# Shaping an antibody interface against a DNA primase

The target is a protein from Roseobacteraceae annotated as a DNA primase, and the sequence here may be a single domain of it. The binding site is mostly helical, with nonpolar patches lying among acidic and polar side chains.

Target sequence: MRYLIVTCLALLPGATLAANPDCEVMGGIVDKIVAERVEGTEMMAAMETVAADYTGDQERFVGTIPHLTDWVYNGLPEEHLTAEAGQAFATQCAAQ

The binder is an antibody Fv with heavy (HC) and light (LC) variable domains.

Starting design: VH: QVQLQQSGPRLVRPSQTLSLTCAISGDASITDKAAWSWIRQSPSRGLEWLGRTYYFGRWVNEYAVSVKSRITVNPDTSRNQFTLQLNSVTPEDTALYYCARVPDYYTEKDKYYWGQGTLVTVSS VL: QSALTQPASVSGSPGQSITISCTGTSSDIEGFGGVTWYQQHPDKAPKVLLYYNNKRHSGVSSRFSGSKSGNTASLTISGLQAEDQADYHCSSSRFFTGVVFGGGTKLTVL

Here is the predicted structure of the unmutated complex.
């Protein structure tokens, strides 16, 4: 079974594969957008507000913000608008 | 109404560069909140997304892995158009090429527009 | 290539319901952007029917609906009509690899 093989590769207690740093940053972006959507912020305004935090060395992530905002506002079911959304994203992102 | 009018050669020799232009007219500007995309269609491969460009603080480009080394999509704000360049073409690049306006932010969800299509043949 | 898998053809009679499947990996179907469905009549560009699995594009009839189960998304057309005869495509957005399409399904209305 493929998932049994993956489980065996994680045999060490408490050991996990290293997180993908870019995926962790984008998970943080998702969390910010979720907070905006929960607050009732209009999608365009949320997008601009979140983008303001990504300057200097982080500016390379600005291009991801329209995609992530659209997904949070139009793709995520309401039951998934939780504080865990960004970590769920980062985990799926890192598995690619 | 928005119209996407395509232009460019219909026959290209192998190893040359395929260049297509998509002109935007009507109530639209290339700086609108939308992705300006190229898609192609062939009997053997079906629909194939090639790439897009859009403006968010700066121009952002995204390309399909299969063509990433050969493709460039360029906006031209002064002419309200965008272009496709595909280098080093082979007969496998023979396809019907479409440009498209795809709303990025879904605030204008009924604003999907496609060009008329350009059949490009790559042959000696 | 790891394209989405669709049946090559389906058929139905006027008034019936038909379902077109779109099967991929969990990353394709449960991933970001969801599944988009398109209708394409001969010699025409594709037209978006549904996005994010089950949201209807503006002006699309409620006869078109979408669902997913496991690694399969489905387009259902109820009350089949002659003008529904067309090619149908699915796509998914993969965050790092862009957009991938299914092979297309030819719907014949008998």
């Amino acid at each position: 079974m493929r998932y049994l093989i993956v489980t065996c590769l994680a045999l060490l207690p408490g050991a996990t594969l290293a997180a993908n740093p870019d995926c962790e940053v984008m998970g943080g972006i998702v969390d910010k957008i979720v907070a905006e959507r929960v607050e009732g912020t209009e999608m365009m305004a949320a997008m601009e507000t979140v983008a303001a935090d990504y300057t200097g060395d982080q500016e390379r992530f600005v291009g991801t913000i329209p995609h992530l905002t659209d997904w949070v506002y139009n793709g995520l079911p309401e039951e998934h608008l939780t504080a865990e959304a960004g970590q769920a994203f980062a985990t799926q992102c890192a598995a690619q | 109404q928005v119209q996407l009018q395509q232009s460019g050669p219909r026959l290209v020799r192998p190893s040359q560069t395929l260049s297509l232009t998509c002109a935007i007219s009507g109530d639209a500007s290339i700086t609108d909140k939308a992705a300006w995309s190229w898609i192609r269609q062939s009997p053997s491969r079906g629909l194939e997304w090639l790439g897009r460009t859009y403006y968010f603080g700066r121009w952002v480009n995204e390309y399909a892995v299969s063509v990433k080394s050969r493709i460039t999509v360029n906006p031209d704000t002064s002419r309200n158009q965008f272009t496709l360049q595909l280098n080093s073409v082979t007969p496998e690049d023979t396809a019907l090429y479409y440009c498209a306006r795809v709303p990025d932010y879904y605030t204008e969800k009924d604003k999907y527009y496609w060009g008329q299509g350009t059949l490009v043949t790559v042959s000696s | 290539q790891s394209a989405l898998t669709q049946p090559a053809s389906v058929s139905g009679s006027p008034g019936q319901s038909i379902t077109i499947s779109c099967t991929g990996t969990s990353s394709d179907i449960e991933g970001f952007g969801g599944v988009t469905w398109y209708q394409q009549h001969p010699d025409k560009a594709p037209k978006v029917l549904l996005y994010y699995n089950n949201k209807r594009h503006s002006g699309v009839s409620s006869r078109f609906s979408g669902s997913k189960s496991g690694n399969t998304a489905s387009l259902t057309i109820s009350g089949l009509q002659a003008e529904d005869q067309a090619d149908y495509h699915c796509s998914s957005s993969r965050f790092f690899t862009g957009v991938v399409f299914g092979g297309g399904t030819k719907l014949t209305v008998l």

Every structure and binding effect described here is computed, not measured. Binder residues carry HC or LC, and residues without a prefix belong to the target. Numbering runs sequentially along each chain, without a standard antibody scheme. Each variant is built on and compared with the working design, the best one so far.

## The HC and LC loops around the site

Is predicted binding diminished in the HC Tyr106Ala + LC Gly31Phe variant? HC Tyr106 only grazes Met43, Asp70 and Asn74, and LC Gly31 just reaches Gln92.

Result: No, it is predicted to be enhanced, and this becomes the working design. LC Phe31 rests against Ala88, Phe89 and Gln92, while HC Ala106 skims Met43. The binder shifts, gaining a salt bridge from HC Lys109 to Asp70 and losing the hydrogen bond from LC Lys55 to the Asn74 backbone. The new ring plausibly buries more surface, though neither substitution is tested alone.

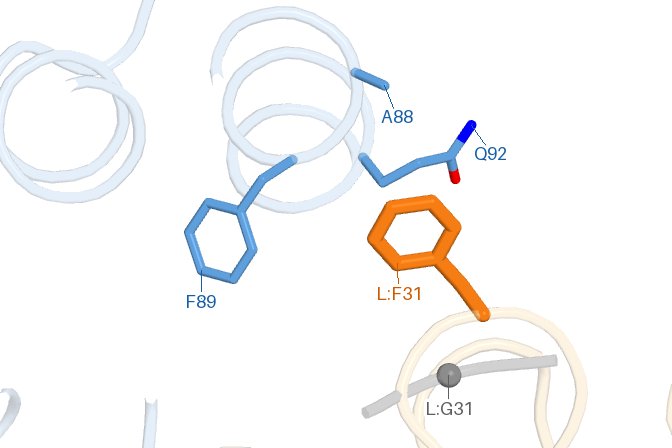
LC Gly31Phe, with the old residue in gray, the new one in orange and target Ala88, Phe89 and Gln92 in blue. Throughout, dashed lines are the polar contacts of just the one model drawn; the text follows the consensus of the predictions, so the two can differ.

Would HC Arg52Gly + LC Phe32Leu be a gain or a loss for binding? HC Arg52 brushes His67, and LC Phe32 lies against Phe89, Gln92 and Cys93.

Result: Neither, by prediction, so the working design stays. HC Gly52 has no lasting contact and LC Leu32 only grazes Trp71. In the shifted pose, LC Phe31 reaches Cys93 and Gln96 and HC Tyr105 meets Asp70, which may compensate.

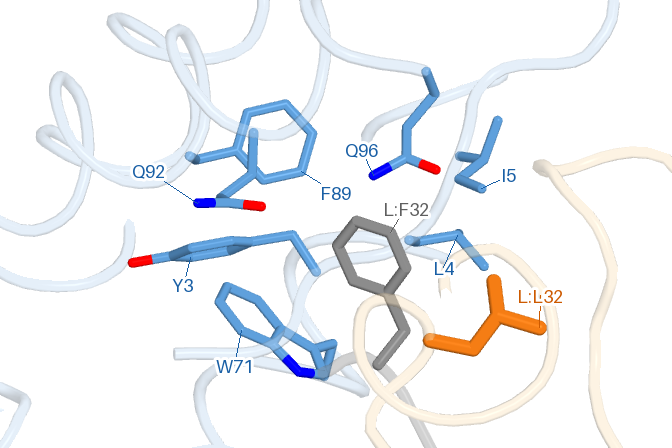
LC Phe32Leu near target Trp71, Phe89, Gln92 and Gln96.

If the LC Phe31Tyr + LC Phe95Arg variant were made, would it lose grip on the target? Both original rings touch Phe89, and LC Phe31 also covers Ala88 and Gln92.

Result: Yes, its predicted grip loosens greatly, and it is set aside. No reliable pose emerges to show why, but placing a charge beside nonpolar Phe89 is probably costly.

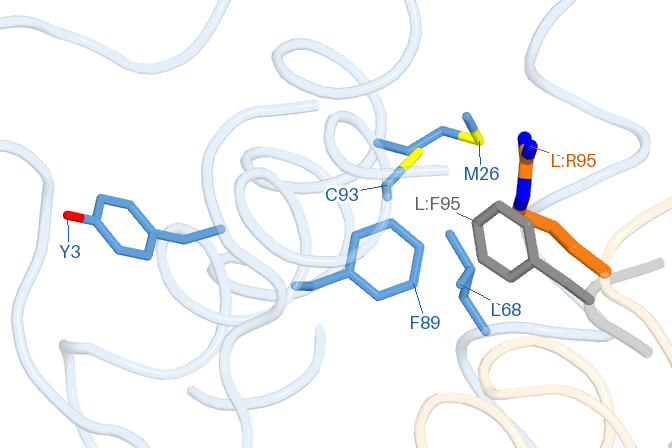
LC Phe95Arg near target Met26, Leu68 and Phe89.

Is binding diminished in the HC Phe56Met + LC Phe31Tyr variant? HC Phe56 sits in a pocket formed by Met47, Ala51, Val62, Ile65 and Pro66, while LC Phe31 covers Ala88, Phe89 and Gln92.

Result: No, predicted binding is about the same, and the working design stands. Although the pose moves, HC Met56 touches the same pocket residues, as suits a flexible, nonpolar side chain. LC Tyr31 meets Leu4 and hydrogen-bonds to Gln92, and HC Arg58 bonds to the target backbone. Tolerance of LC Tyr31 here points toward LC Arg95 as the previous variant's problem.

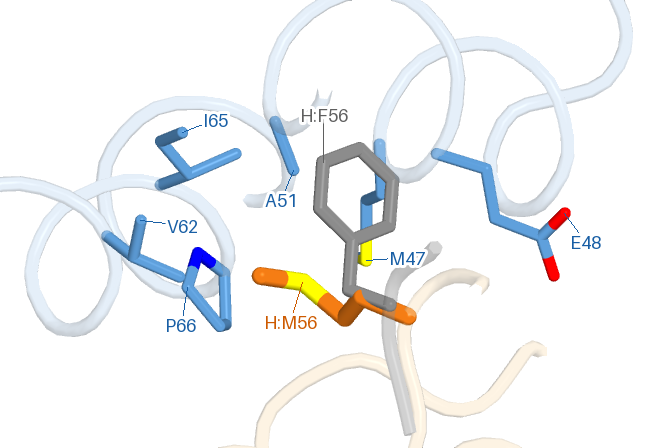
HC Phe56Met among target Met47, Ala51, Val62, Ile65 and Pro66, with the old binder laid onto the new pose.

Would HC Arg52Tyr + LC Tyr52Arg be a gain or a loss? HC Arg52 brushes His67, whereas LC Tyr52 hydrogen-bonds to Asp70 and lies along Asp70, Asn74 and Gly75.

Result: A large predicted loss, and the pair is dropped. The complex cannot be modelled with confidence. Arginine near Asp70 sounds attractive, but it may not replace the ring's fit, or the new HC tyrosine may disturb its neighbours.

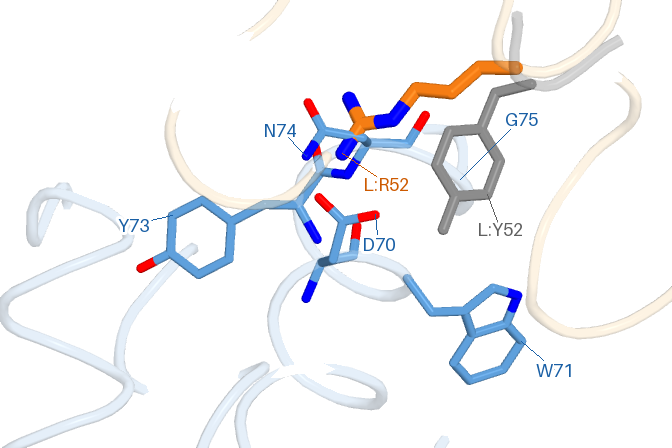
LC Tyr52Arg near target Asp70, Asn74 and Gly75, with the variant laid onto the earlier design's pose.

If LC Phe32Val were made alone, would the binder lose grip? The existing ring contacts Phe89, Gln92 and Cys93.

Result: No, its modelled grip stays about the same, and the substitution is not kept. LC Val32 nestles against Trp71 and Phe89, while LC Phe31 picks up Cys93 and Gln96. A smaller nonpolar group seems sufficient when its neighbour shares the work.

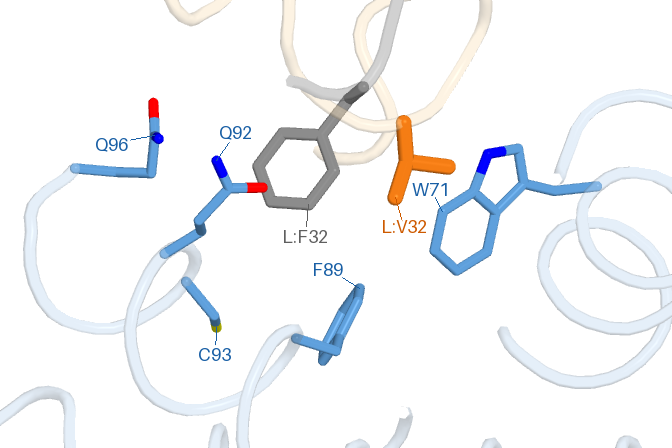
LC Phe32Val near target Trp71, Phe89, Gln92 and Cys93.

## The CDR3 loops and the helix bearing His67

Is binding diminished in the HC Tyr105Glu variant? This CDR-H3 tyrosine leans on Pro66 and His67 and hydrogen-bonds to the latter.

Result: Yes, predicted binding is diminished, so the tyrosine stays. The pose shifts, HC Glu105 lies near Glu42, and the salt bridge from HC Lys109 to Asp70 disappears. Lost ring packing and repulsion between negative charges probably both contribute.

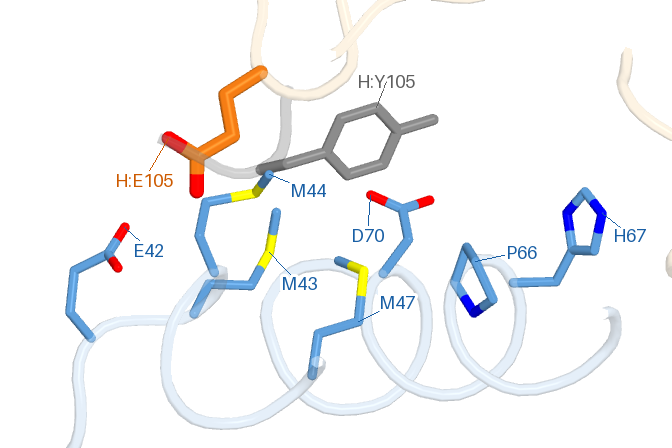
HC Tyr105Glu near target Glu42, Pro66, His67 and Asp70.

Would LC Arg94Lys + LC Phe96Tyr be a gain or a loss? In CDR-L3, LC Arg94 has no persistent contact, while LC Phe96 touches Met26, His67 and Leu68.

Result: Neither one in the prediction, and the working design is unchanged. LC Lys94 grazes Gln96, and LC Tyr96 rests on Met26 and Thr64. Preserving both the charge and the ring likely explains the indifference.

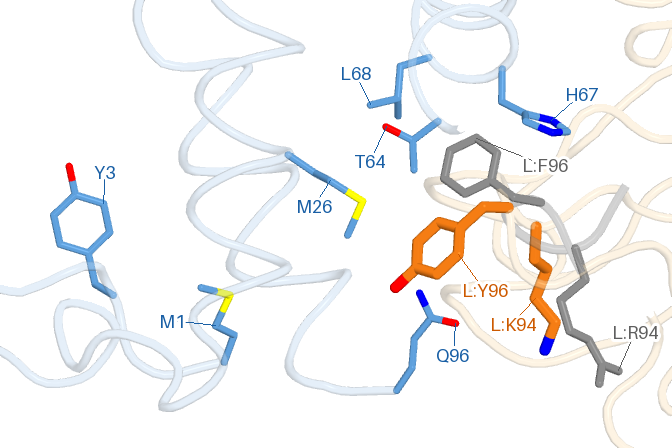
LC Arg94Lys + LC Phe96Tyr with target Met26, Thr64, His67, Leu68 and Gln96.

If the HC Tyr105Phe variant were made, would it lose grip? The tyrosine lies against Pro66 and His67, with a hydrogen bond to His67.

Result: No, its predicted grip tightens, and it becomes the working design. HC Phe105 keeps the packing without the hydrogen bond, and LC Lys55 regains its bond to the Asn74 backbone. A hydroxyl must shed water to enter an interface, and this one may not repay that cost.

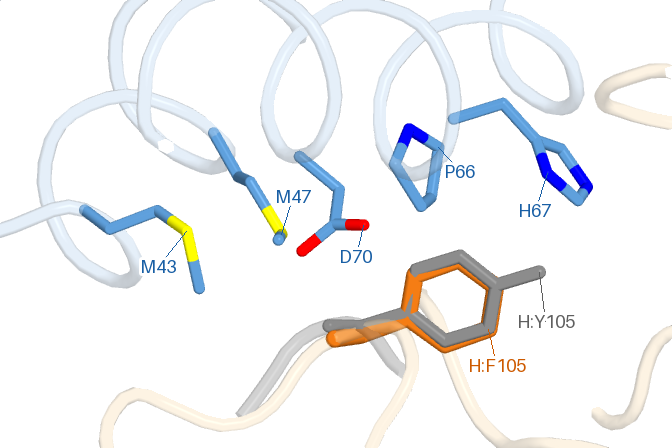
HC Tyr105Phe beside target Pro66, His67 and Asp70.

Is binding diminished in the HC Phe105Leu + LC Phe95Val + LC Phe96Ile variant? All three rings touch His67. HC Phe105 also meets Pro66, LC Phe95 meets Trp71 and Phe89, and LC Phe96 meets Met26 and Thr64.

Result: Yes, computed binding is diminished, and the rings are retained. HC Leu105 keeps only Pro66 and LC Ile96 only Met26, while LC Val95 trades Phe89 for Leu68. Together, the smaller side chains probably cover the helix less fully.

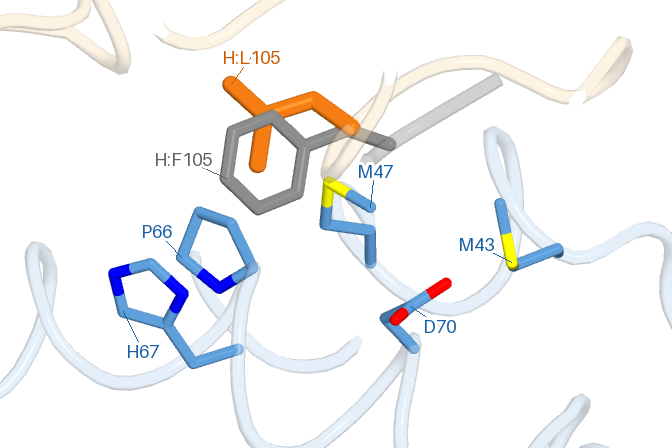
HC Phe105Leu near target Met47, Pro66 and His67.

## CDR-L1, CDR-H2 and their neighbours

Would LC Gly33Val be a gain or a loss? This CDR-L1 glycine makes no sustained contact with the target.

Result: A predicted loss, so glycine remains. LC Val33 makes no such contact either, and LC Phe31 even gains Trp71, so the contacts do not explain the result. The loop may need glycine's small size or backbone freedom.

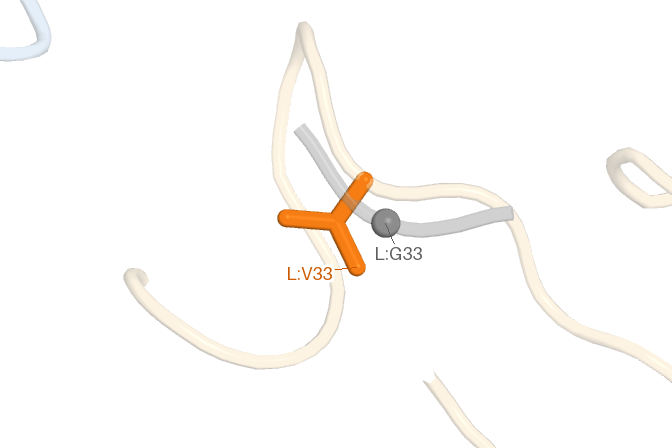
LC Gly33Val, with no target residue close enough to be drawn.

If the HC Phe56Pro + LC Ser27Lys + LC Lys55Glu variant were made, would it lose grip? HC Phe56 fills the pocket around Val62, LC Ser27 skims Gln96, and LC Lys55 bonds to the Asn74 backbone.

Result: Yes, its predicted grip loosens sharply, and it is discarded. Without a trustworthy pose, the cause is uncertain. Proline could underfill the pocket and distort CDR-H2, and a glutamate side chain cannot donate lysine's hydrogen bond.

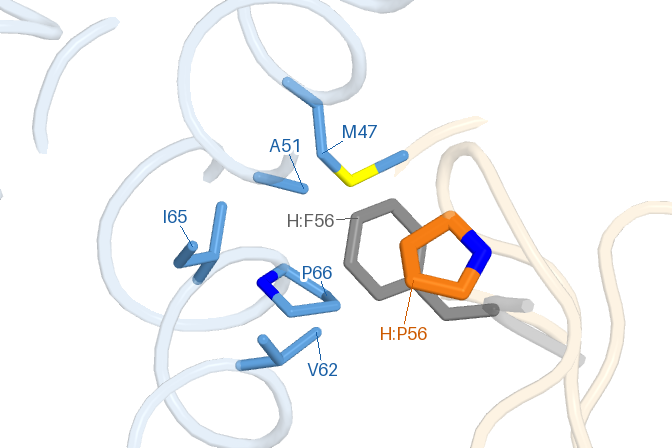
HC Phe56Pro with target Met47, Ala51, Val62, Ile65 and Pro66.

Is binding diminished in the HC Tyr54Phe + HC Gly57Arg + HC Ala106Phe variant? HC Tyr54 touches and hydrogen-bonds to His67, HC Gly57 has no stable contact, and HC Ala106 grazes Met43.

Result: No, predicted binding is greatly enhanced, and this becomes the working design. HC Arg57 forms a salt bridge with Glu48, bonds to its backbone and lies across Ala51 and Val62. HC Phe106 and HC Thr107 settle on Met44, while HC Phe54 only brushes Gly63, Pro66 and His67. Arginine's long stem and charged tip seem suited to the pocket's acidic rim, though the credit cannot be divided among the three substitutions.

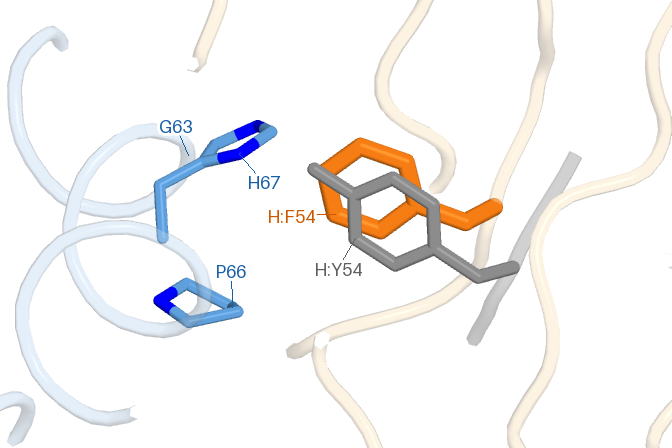
HC Tyr54Phe beside target Gly63, Pro66 and His67.

Would HC Phe56His + LC Phe95Trp be a gain or a loss? HC Phe56 contacts its pocket and Glu48, and LC Phe95 sits among His67, Leu68, Trp71 and Phe89.

Result: A loss, as modelled, and neither is kept. LC Trp95 retains the same partners, but HC His56 holds only Met47, Val62 and Pro66. The smaller, more polar histidine is the likelier cause, although tryptophan's bulk may also matter.

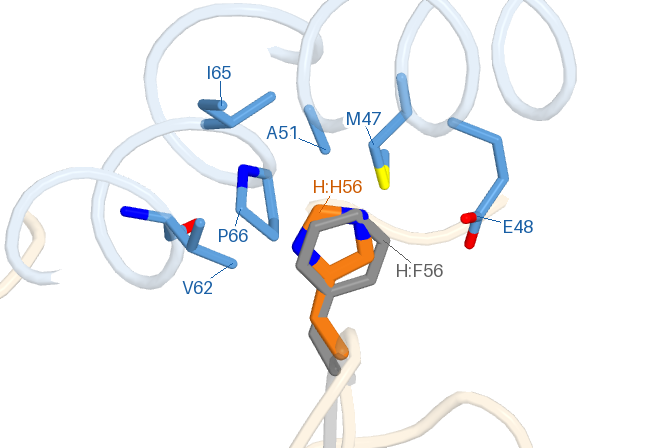
HC Phe56His among target Met47, Glu48, Ala51, Val62, Ile65 and Pro66.

If the HC Phe105Leu + LC Ser27Tyr variant were made, would it lose grip? HC Phe105 covers Pro66, His67 and Asp70, and LC Ser27 rests on Gln96.

Result: No, its expected grip is about the same, and the working design stands. HC Leu105 keeps Pro66 and His67, and LC Tyr27 keeps Gln96. Leucine appears adequate here, suggesting that the earlier loss involving it owes more to the accompanying LC substitutions.

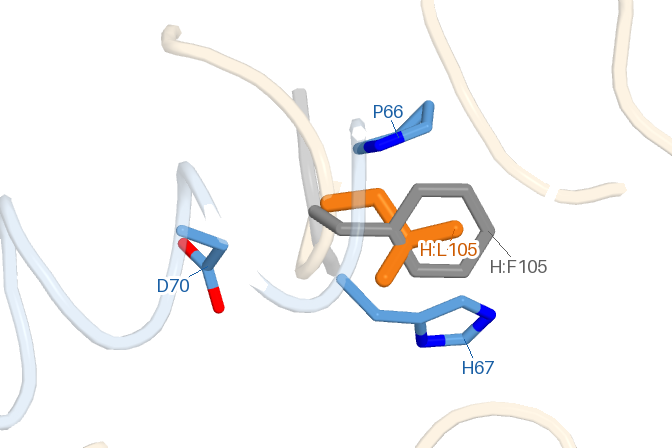
HC Phe105Leu beside target Pro66, His67 and Asp70.

Is binding diminished in the LC Ser27Glu + LC Phe31Met + LC Phe96Tyr variant? LC Ser27 touches Gln96, and LC Phe96 touches Met26 and Thr64. LC Phe31 lies on Trp71 and Gln92, with a backbone hydrogen bond to Trp71.

Result: No, predicted binding is essentially unchanged, and nothing is carried forward. LC Met31 keeps the backbone bond and Gln92, LC Glu27 grazes Gln92 and Gln96, and LC Tyr96 meets Met26 and His67. These positions seem forgiving, perhaps partly because a backbone bond needs no particular side chain.

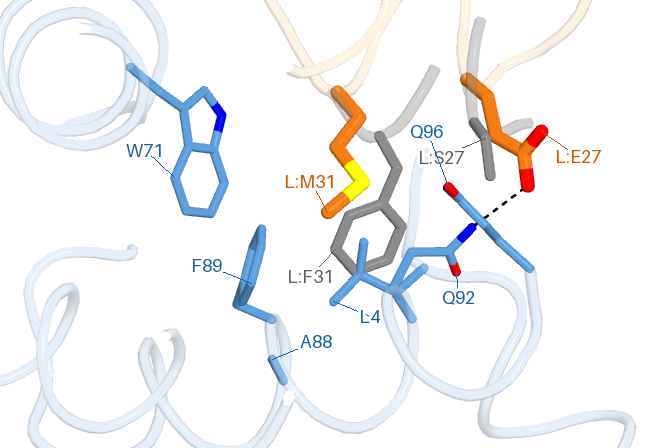
LC Ser27Glu + LC Phe31Met near target Trp71, Gln92 and Gln96.

Would HC Arg52Ser + HC Phe56Val + LC Phe95Ser be a gain or a loss? HC Arg52 brushes His67, HC Phe56 fills its pocket, and LC Phe95 contacts His67, Leu68, Trp71 and Phe89.

Result: A large predicted loss, and the variant is dropped. Neither serine holds a contact, HC Val56 reaches only Val62 and Pro66, and HC Arg57 loses its bonds to Glu48. Shrinking both rings probably strips away central packing and unsettles the adjacent arginine.

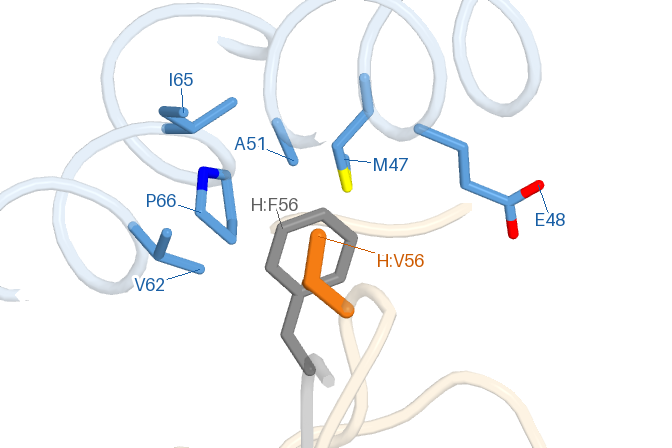
HC Phe56Val among target Met47, Glu48, Val62 and Pro66.

If the HC Arg57Asn + LC Phe31Ile + LC Phe32Gln variant were made, would it lose grip? HC Arg57 pairs with Glu48 and covers Ala51 and Val62. Both LC rings touch Trp71 and Gln92, and LC Phe32 also touches Phe89.

Result: Yes, its predicted grip loosens, so the working design is retained. HC Asn57 scarcely reaches the arginine's partners, LC Gln32 only grazes Gln96, and LC Ile31 keeps Gln92 and the backbone bond. HC Lys33 takes up a salt bridge with Glu48, apparently too little to offset the lost packing.

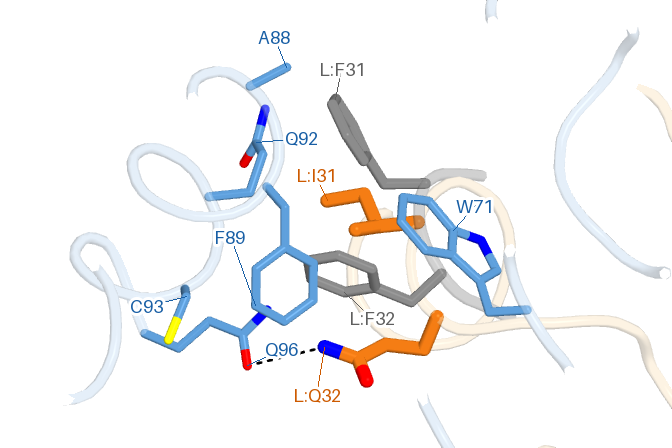
LC Phe31Ile + LC Phe32Gln near target Trp71, Phe89, Gln92 and Gln96.

## The whole interface

The best design carries HC Tyr54Phe + HC Gly57Arg + HC Tyr105Phe + HC Tyr106Phe + LC Gly31Phe relative to the start. It is predicted to bind far better, with a confidently modelled interface.

Final design: VH: QVQLQQSGPRLVRPSQTLSLTCAISGDASITDKAAWSWIRQSPSRGLEWLGRTFYFRRWVNEYAVSVKSRITVNPDTSRNQFTLQLNSVTPEDTALYYCARVPDFFTEKDKYYWGQGTLVTVSS VL: QSALTQPASVSGSPGQSITISCTGTSSDIEFFGGVTWYQQHPDKAPKVLLYYNNKRHSGVSSRFSGSKSGNTASLTISGLQAEDQADYHCSSSRFFTGVVFGGGTKLTVL

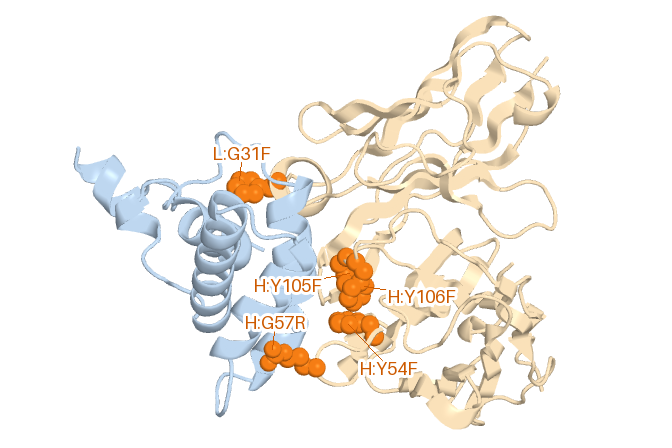
The final complex, with the target in pale blue, the binder in pale orange and side chains that differ from the start as orange spheres.

The predictions favor broad nonpolar packing with positive charges beside the target's acids. HC position 56 suits phenylalanine or methionine in the pocket around Val62, and LC position 95 suits phenylalanine against Leu68, Trp71 and Phe89. HC position 105 favors phenylalanine on Pro66 and His67, with leucine apparently tolerated. Around these, HC Phe106 covers Met44, LC Tyr52 lies along Asp70 and Asn74, and HC Arg57 and HC Lys109 pair with Glu48 and Asp70 respectively. LC positions 31, 32 and 96 accept some variety among aromatic or nonpolar side chains, and LC position 27 seems permissive.

The predictions argue against glutamate at HC position 105 and valine in place of LC Gly33. Less certainly, since the evidence comes from combined substitutions, they disfavor small or polar residues at HC position 56 and LC position 95, a polar residue at LC position 32, and giving up HC Arg57 or LC Tyr52.